# A nanobody against the putative HNH nuclease YajD

The target was the putative HNH nuclease YajD from Alphaproteobacteria: MRKLCAAPGCEDVAAPGKARCPDHQDDQDRRRAARKAAAQATPHAAAARALYADPRWTAAARRFLERHPLCVDCGELGVVEPATDVDHVVPHKGDRQLFWDRSNWQPLCHRCHSRKTAREVWHAHRG

The starting nanobody, numbered sequentially along its chain, was: QVQLQESGGGLVQPGGSLRLSCAASGSTFSIFIMGWYRQAPGKQREQVATIFDPGVKRYADSVKGRFTISRDNAKNTVYLQMNSLKPEDTAVYYCNARVPKNAVLLAQSWGQGTQVTVSS

Co-folded model of the target and the binder:
Amino acid sequence: MRKLCAAPGCEDVAAPGKARCPDHQDDQDRRRAARKAAAQATPHAAAARALYADPRWTAAARRFLERHPLCVDCGELGVVEPATDVDHVVPHKGDRQLFWDRSNWQPLCHRCHSRKTAREVWHAHRG
Amino acid sequence: QVQLQESGGGLVQPGGSLRLSCAASGSTFSIFIMGWYRQAPGKQREQVATIFDPGVKRYADSVKGRFTISRDNAKNTVYLQMNSLKPEDTAVYYCNARVPKNAVLLAQSWGQGTQVTVSS
Repeated sequence: MRKLCAAPGCEDVAAPGKARCPDHQDDQDRRRAARKAAAQATPHAAAARALYADPRWTAAARRFLERHPLCVDCGELGVVEPATDVDHVVPHKGDRQLFWDRSNWQPLCHRCHSRKTAREVWHAHRG
Repeated sequence: QVQLQESGGGLVQPGGSLRLSCAASGSTFSIFIMGWYRQAPGKQREQVATIFDPGVKRYADSVKGRFTISRDNAKNTVYLQMNSLKPEDTAVYYCNARVPKNAVLLAQSWGQGTQVTVSS
């Protein structure tokens, strides 16, 4: 049995490995991309991009990770995992002071950082 | 390998304060995480406050704003300042330290525990 497209009223077969037919899957992908682009166009996102573009950030983050090489989230679970990203404990939302506050930095592996960032983006749409 | 010695527990009235100390000795240079856990009778041990090597602090929701963890790196000692104590804070408080055991796992060391009793 082939899966039918999940879109209401659609009788087409879903694309392999997808919930929707190709047309409705493409529409959903376009809607996701539009929501992401809208989130990235906010004043906070623009200010944040400028802060991360500062060449001092790359150097400071590297030095921080050399001094603090282990992911704190993985450590809380009992696992040794190298950190590859500097995360802001409280989201800075483009605020320069909060961005550069070293007490607001923590070392995370990429997976933990991506997970936390995804939660922060999701919550930012609600306020 | 890492030995932990707690102190500072006792009996206090509601609204009072206590300061717990935990001194680490032995192979302490690689301690990644130190913290405080507590266990009340009939309950599971729960995290109270944790401090990581870079200074990041995490608290259980029930103690935020009342308890403060701090560290003296030179002495490998952590403190738990407990203010505005409530009867539900009554428990045995345990110090914990975590160090890399190998490339994958952290080993834990526990103190013997110190009793905190909040009662009239």

Nothing here was measured; all structures and binding effects are computational predictions.

## The CDR2 and CDR3 contacts

The first candidate combined P54V and L105F. The binder's Pro54, in CDR2, packed against target His68, Val72 and Pro107, while Leu105, in CDR3, only grazed Gly78 and Val80. One would expect this variant to bind much more weakly than the starting design. It found no reliable pose, and neither change could be singled out.

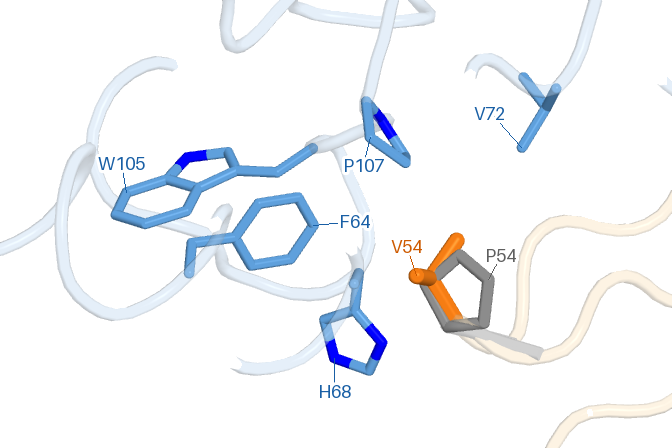
P54V overlaid on the earlier pose near target His68, Val72 and Pro107, with the old side chain gray, the new one orange and the target blue. Only one of the repeated predictions is pictured each time, with dashes for its possible hydrogen bonds; a bond that most other predictions lack is treated as absent in the text.

P54E and R98L replaced that same proline and the CDR3 arginine that hydrogen-bonded to the backbone of target Gly75 and Glu76. The predicted effect on target engagement was a steep reduction. No convincing complex emerged. Leucine cannot supply those side-chain hydrogen bonds, and glutamate may have been uncomfortable against a largely nonpolar patch.

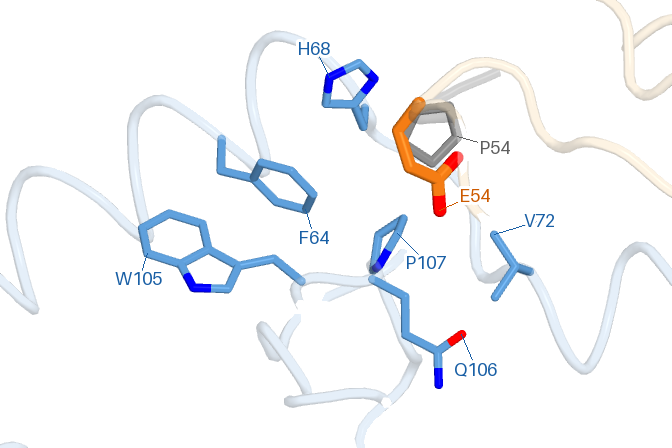
P54E overlaid on the earlier pose near target Phe64, His68, Val72 and Pro107.

R98H and P100Y changed that arginine again, along with a CDR3 proline that brushed target Leu70 and Val80. The computed verdict was severe impairment, with the binder's placement uncertain. Histidine probably lacked arginine's reach, although losing the proline could also have loosened the loop.

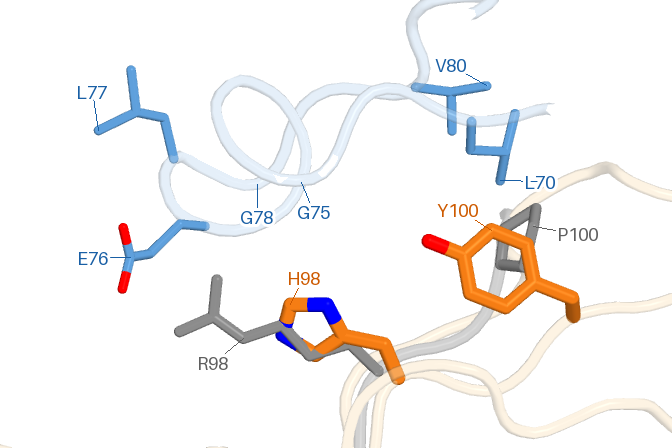
R98H and P100Y overlaid on the earlier pose near target Leu70, Gly75, Glu76 and Val80.

Next came V104Y and L106Y. The binder's Val104 and Leu106 made backbone hydrogen bonds to target Val80 and Gly78, respectively, and Leu106 also packed on Gly75, Gly78 and Val80. In the model, the pair rendered the binder far less sticky. There was no dependable pose; two bulky rings may have kept the backbones from pairing.

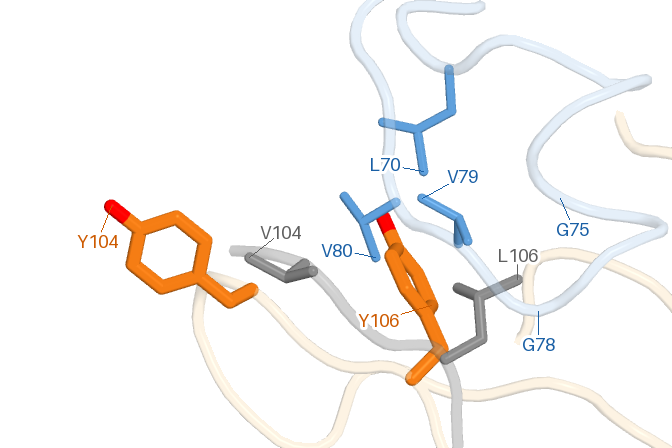
V104Y and L106Y overlaid on the earlier pose near target Gly75, Gly78 and Val80.

D53T and P100M replaced the CDR2 aspartate hydrogen-bonded to target His68 and the lightly touching Pro100. There was reason to expect much weaker binding. The complex was poorly defined, perhaps because His68 lost its acidic partner, perhaps because CDR3 lost the proline's constraint.

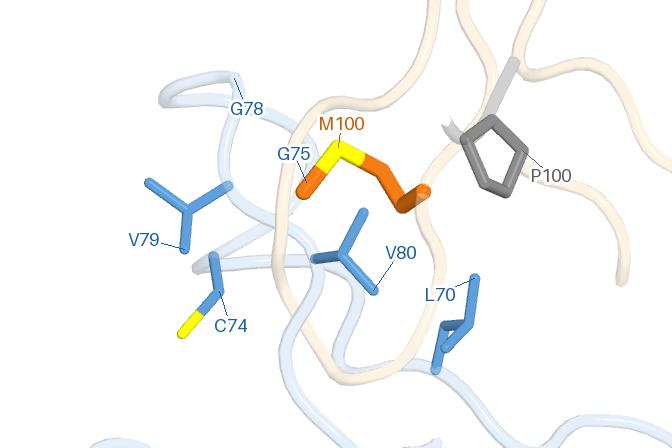
P100M overlaid on the earlier pose near target Leu70, Gly75 and Val80.

## The surface around Val72 and Gly75

F52W and P54V altered two CDR2 residues that shared target Val72, with Phe52 also packing on Glu76 and Pro54 on His68 and Pro107. One would expect this candidate to bind more weakly than the current lead, still the starting design. Its pose was uncertain. Tryptophan may have been too large against the target helix, but it was not tested alone.

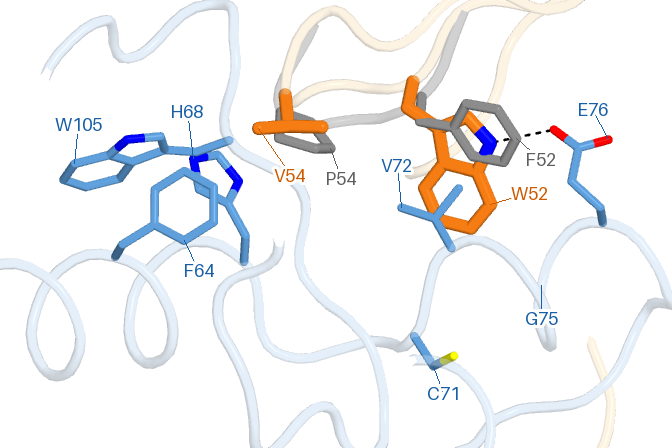
F52W and P54V near target His68, Val72 and Glu76.

P54L and V56P removed one proline from CDR2 and introduced another, in place of the valine resting on target Gln106. Predicted engagement fell sharply, and no credible arrangement was found. Because proline restricts the backbone and lacks an amide hydrogen, moving it could have reshaped the loop.

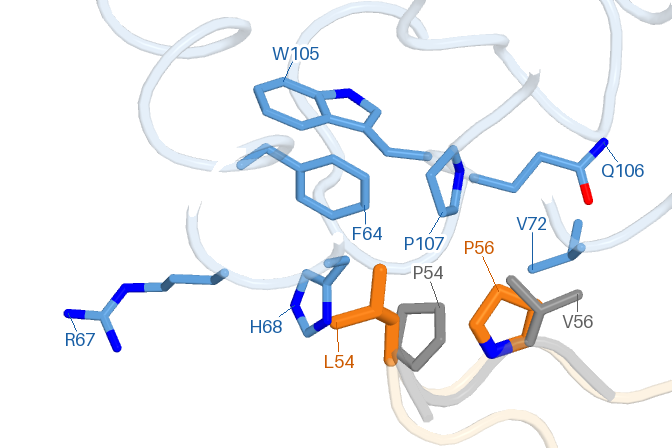
P54L and V56P overlaid on the earlier pose near target His68, Val72, Gln106 and Pro107.

I33L and P54S changed the CDR1 isoleucine packed on target Gly75 and, again, Pro54. The computed verdict was improvement, and this became the current lead. Leu33 only skimmed Gly75 and Glu76, and Ser54 packed on His68 alone. The binder's Arg98 gained packing on Gly78 but lost its hydrogen bond to Gly75; Asp53 lost its bond to His68, and Arg58 its packing on Glu76. With so much lost, the contacts did not explain the gain.

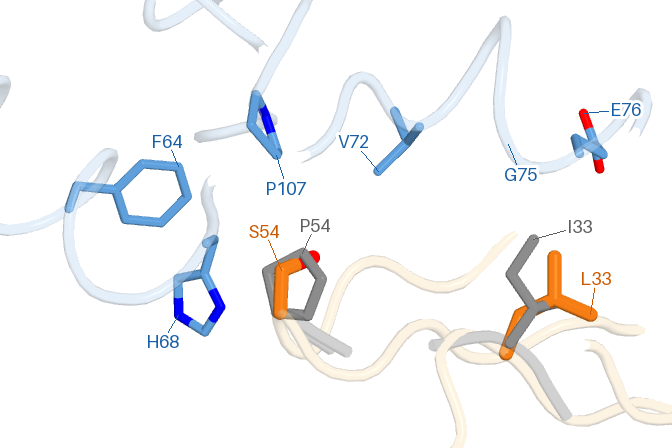
I33L and P54S near target His68, Val72, Gly75 and Glu76.

On that background, F32I and L106M replaced the CDR1 phenylalanine covering target Leu70, Val72 and Gly75, and the leucine lying on Gly75, Gly78 and Val80. The modelled binder became far less sticky and had no trustworthy pose. Glycines leave the target backbone exposed, and the original side chains probably covered that shallow surface better than a smaller isoleucine or a flexible methionine.

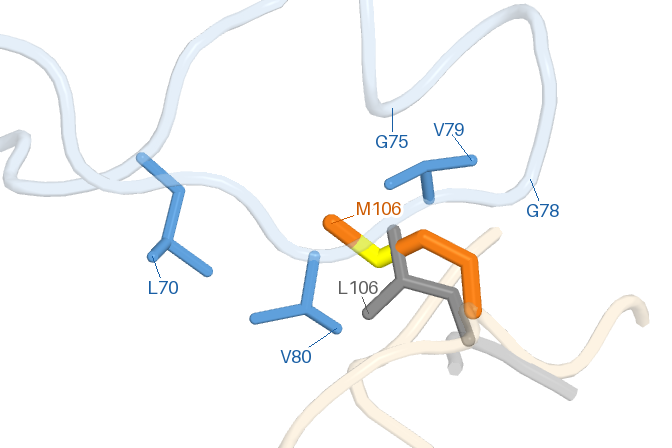
L106M near target Gly75, Gly78 and Val80.

S54V and L105Y changed the serine touching target His68 and the leucine grazing Gly78 and Val80. There was reason to expect stronger binding, and both changes entered the current lead. Val54 packed on Phe64, His68 and Pro107, while Tyr105 stayed as peripheral as its predecessor. A better nonpolar fit at position 54 was the plausible, though unisolated, explanation. Valine there had appeared in two losing candidates, so its companion changes or the background evidently mattered.

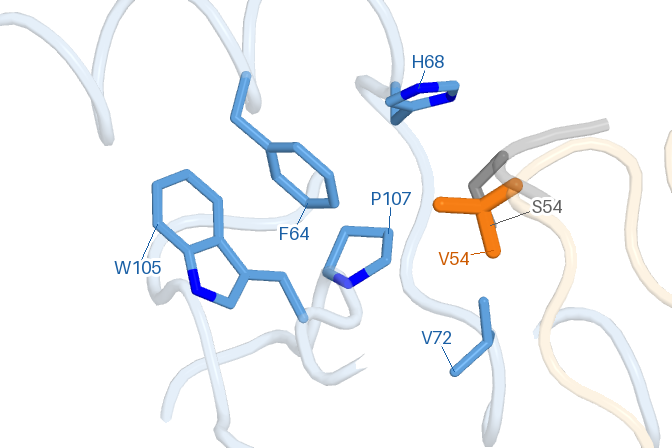
S54V near target Phe64, His68 and Pro107.

## The acidic patch at Asp73 and Glu76

R58H replaced the CDR2 arginine that formed salt bridges with target Asp73 and Glu76 and a hydrogen bond with Gln106. One would expect this variant to bind far more weakly than the current lead. It had no reliable pose. Shorter and mostly uncharged, histidine presumably could not serve those three partners, and here the loss belonged to a single change.

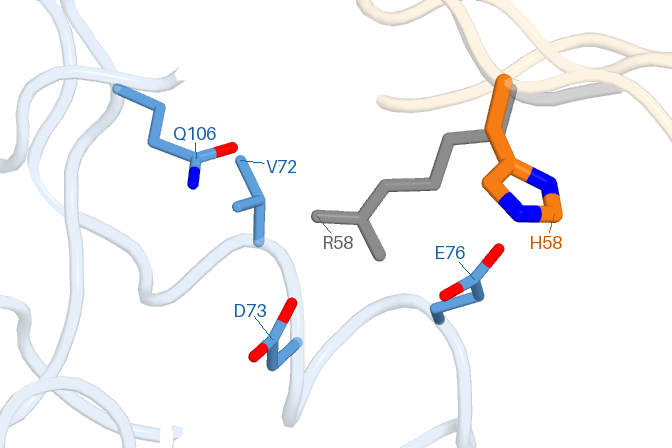
R58H overlaid on the earlier pose near target Asp73, Glu76 and Gln106.

F32I and R58A took away both the aromatic ring over target Leu70, Val72 and Gly75 and the salt-bridging arginine. The predicted effect on engagement was a large reduction, without a well-defined complex. Losing Arg58 could have sufficed, so this said little about Phe32 itself.

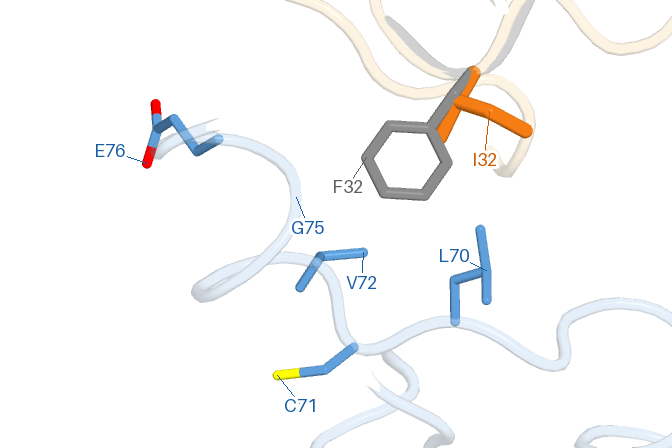
F32I overlaid on the earlier pose near target Leu70, Val72 and Gly75.

L33Y and R58L changed two binder residues that met target Glu76, Leu33 by now packing against it and Arg58 pairing with its charge. The computed verdict was heavy impairment. No settled pose appeared. Like histidine and alanine, leucine probably left the acidic patch uncompensated, obscuring whatever the tyrosine did.

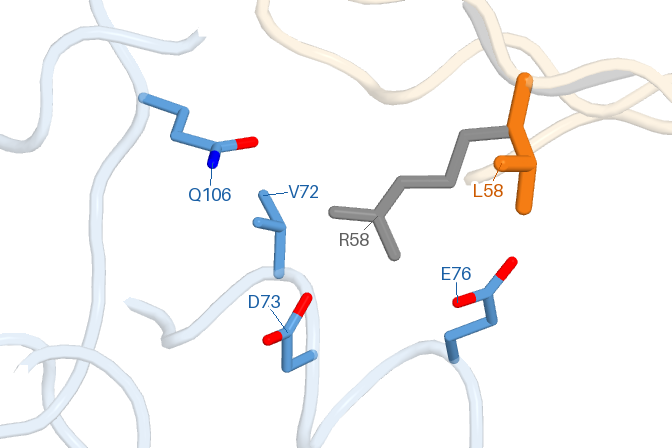
R58L overlaid on the earlier pose near target Asp73, Glu76 and Gln106.

R98Y and Y105T replaced the arginine that bonded to the backbone of target Glu76 and packed on Glu76 and Gly78, plus the peripheral tyrosine. In the prediction, they left the binder much less sticky, with its position in doubt. All three substitutes for Arg98 had now fared badly, suggesting a need for its long hydrogen-bond donor, though each came with a second change.

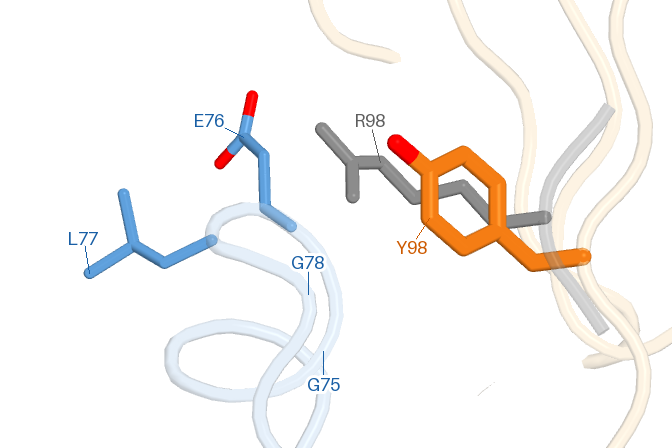
R98Y near target Gly75, Glu76 and Gly78.

L33R put a positive charge in place of the leucine packed on target Glu76. There was reason to expect far weaker binding. Arg33 did form a salt bridge with Glu76, but the binder's pose shifted. Arg58 and Arg98 already engaged that residue, and a third arginine may have crowded them, costing more than the new bridge returned.

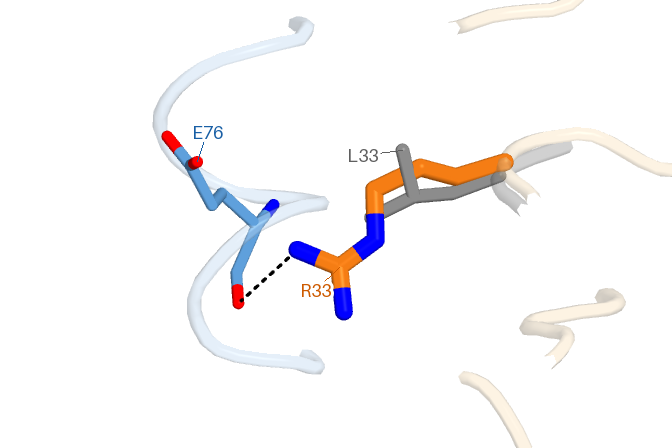
L33R beside target Glu76.

## The loop at His68

D53E lengthened the binder's Asp53, which no longer held any steady target contact. One would expect this variant to bind more tightly than the current lead, and it was kept. Glu53 hydrogen-bonded to target His68. The extra methylene probably gave the carboxylate the reach to recover a contact lost when positions 33 and 54 changed together.

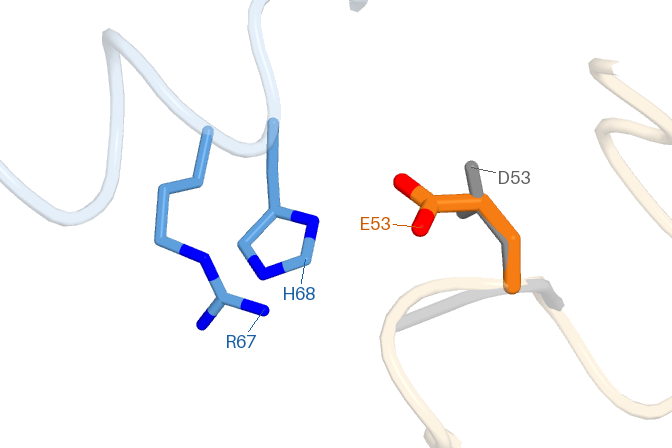
D53E near target Arg67 and His68.

## What the target asks of a binder

The best design carried I33L, D53E, P54V and L105Y, had a confidently modelled interface, and was predicted to bind far better than the start: QVQLQESGGGLVQPGGSLRLSCAASGSTFSIFLMGWYRQAPGKQREQVATIFEVGVKRYADSVKGRFTISRDNAKNTVYLQMNSLKPEDTAVYYCNARVPKNAVYLAQSWGQGTQVTVSS

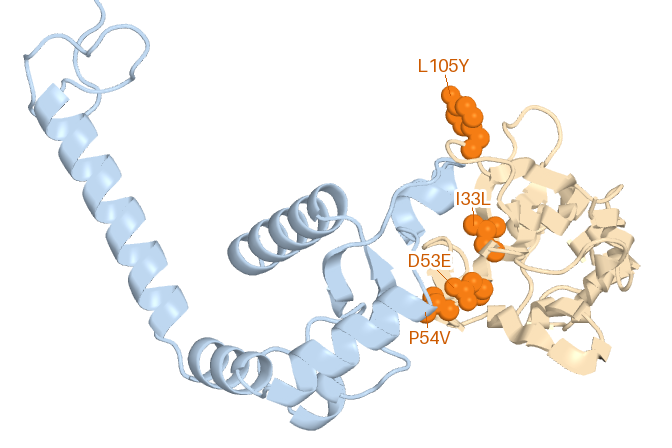
The whole final complex, with the target pale blue, the binder pale orange and side chains that differ from the start as orange spheres.

The predictions favor arginine at binder position 58, facing target Asp73, Glu76 and Gln106, and another at 98, reaching the Glu76 backbone. They favor glutamate at 53 for His68, beside a compact nonpolar residue such as valine at 54 for Phe64, His68 and Pro107. Single changes support the choices at 53 and 58; those at 54 and 98 rest on paired changes.

Also from paired changes, they favor keeping Phe32 and Phe52 around target Val72, Val56 on Gln106, and Val104 and Leu106 where CDR3 pairs with the backbone of Val80 and Gly78. Leucine suits position 33, while 105 remains peripheral.

The things to avoid, by these predictions, are replacing either arginine, adding another at 33 and, more tentatively, putting bulky rings at 104 and 106 or disturbing Pro100.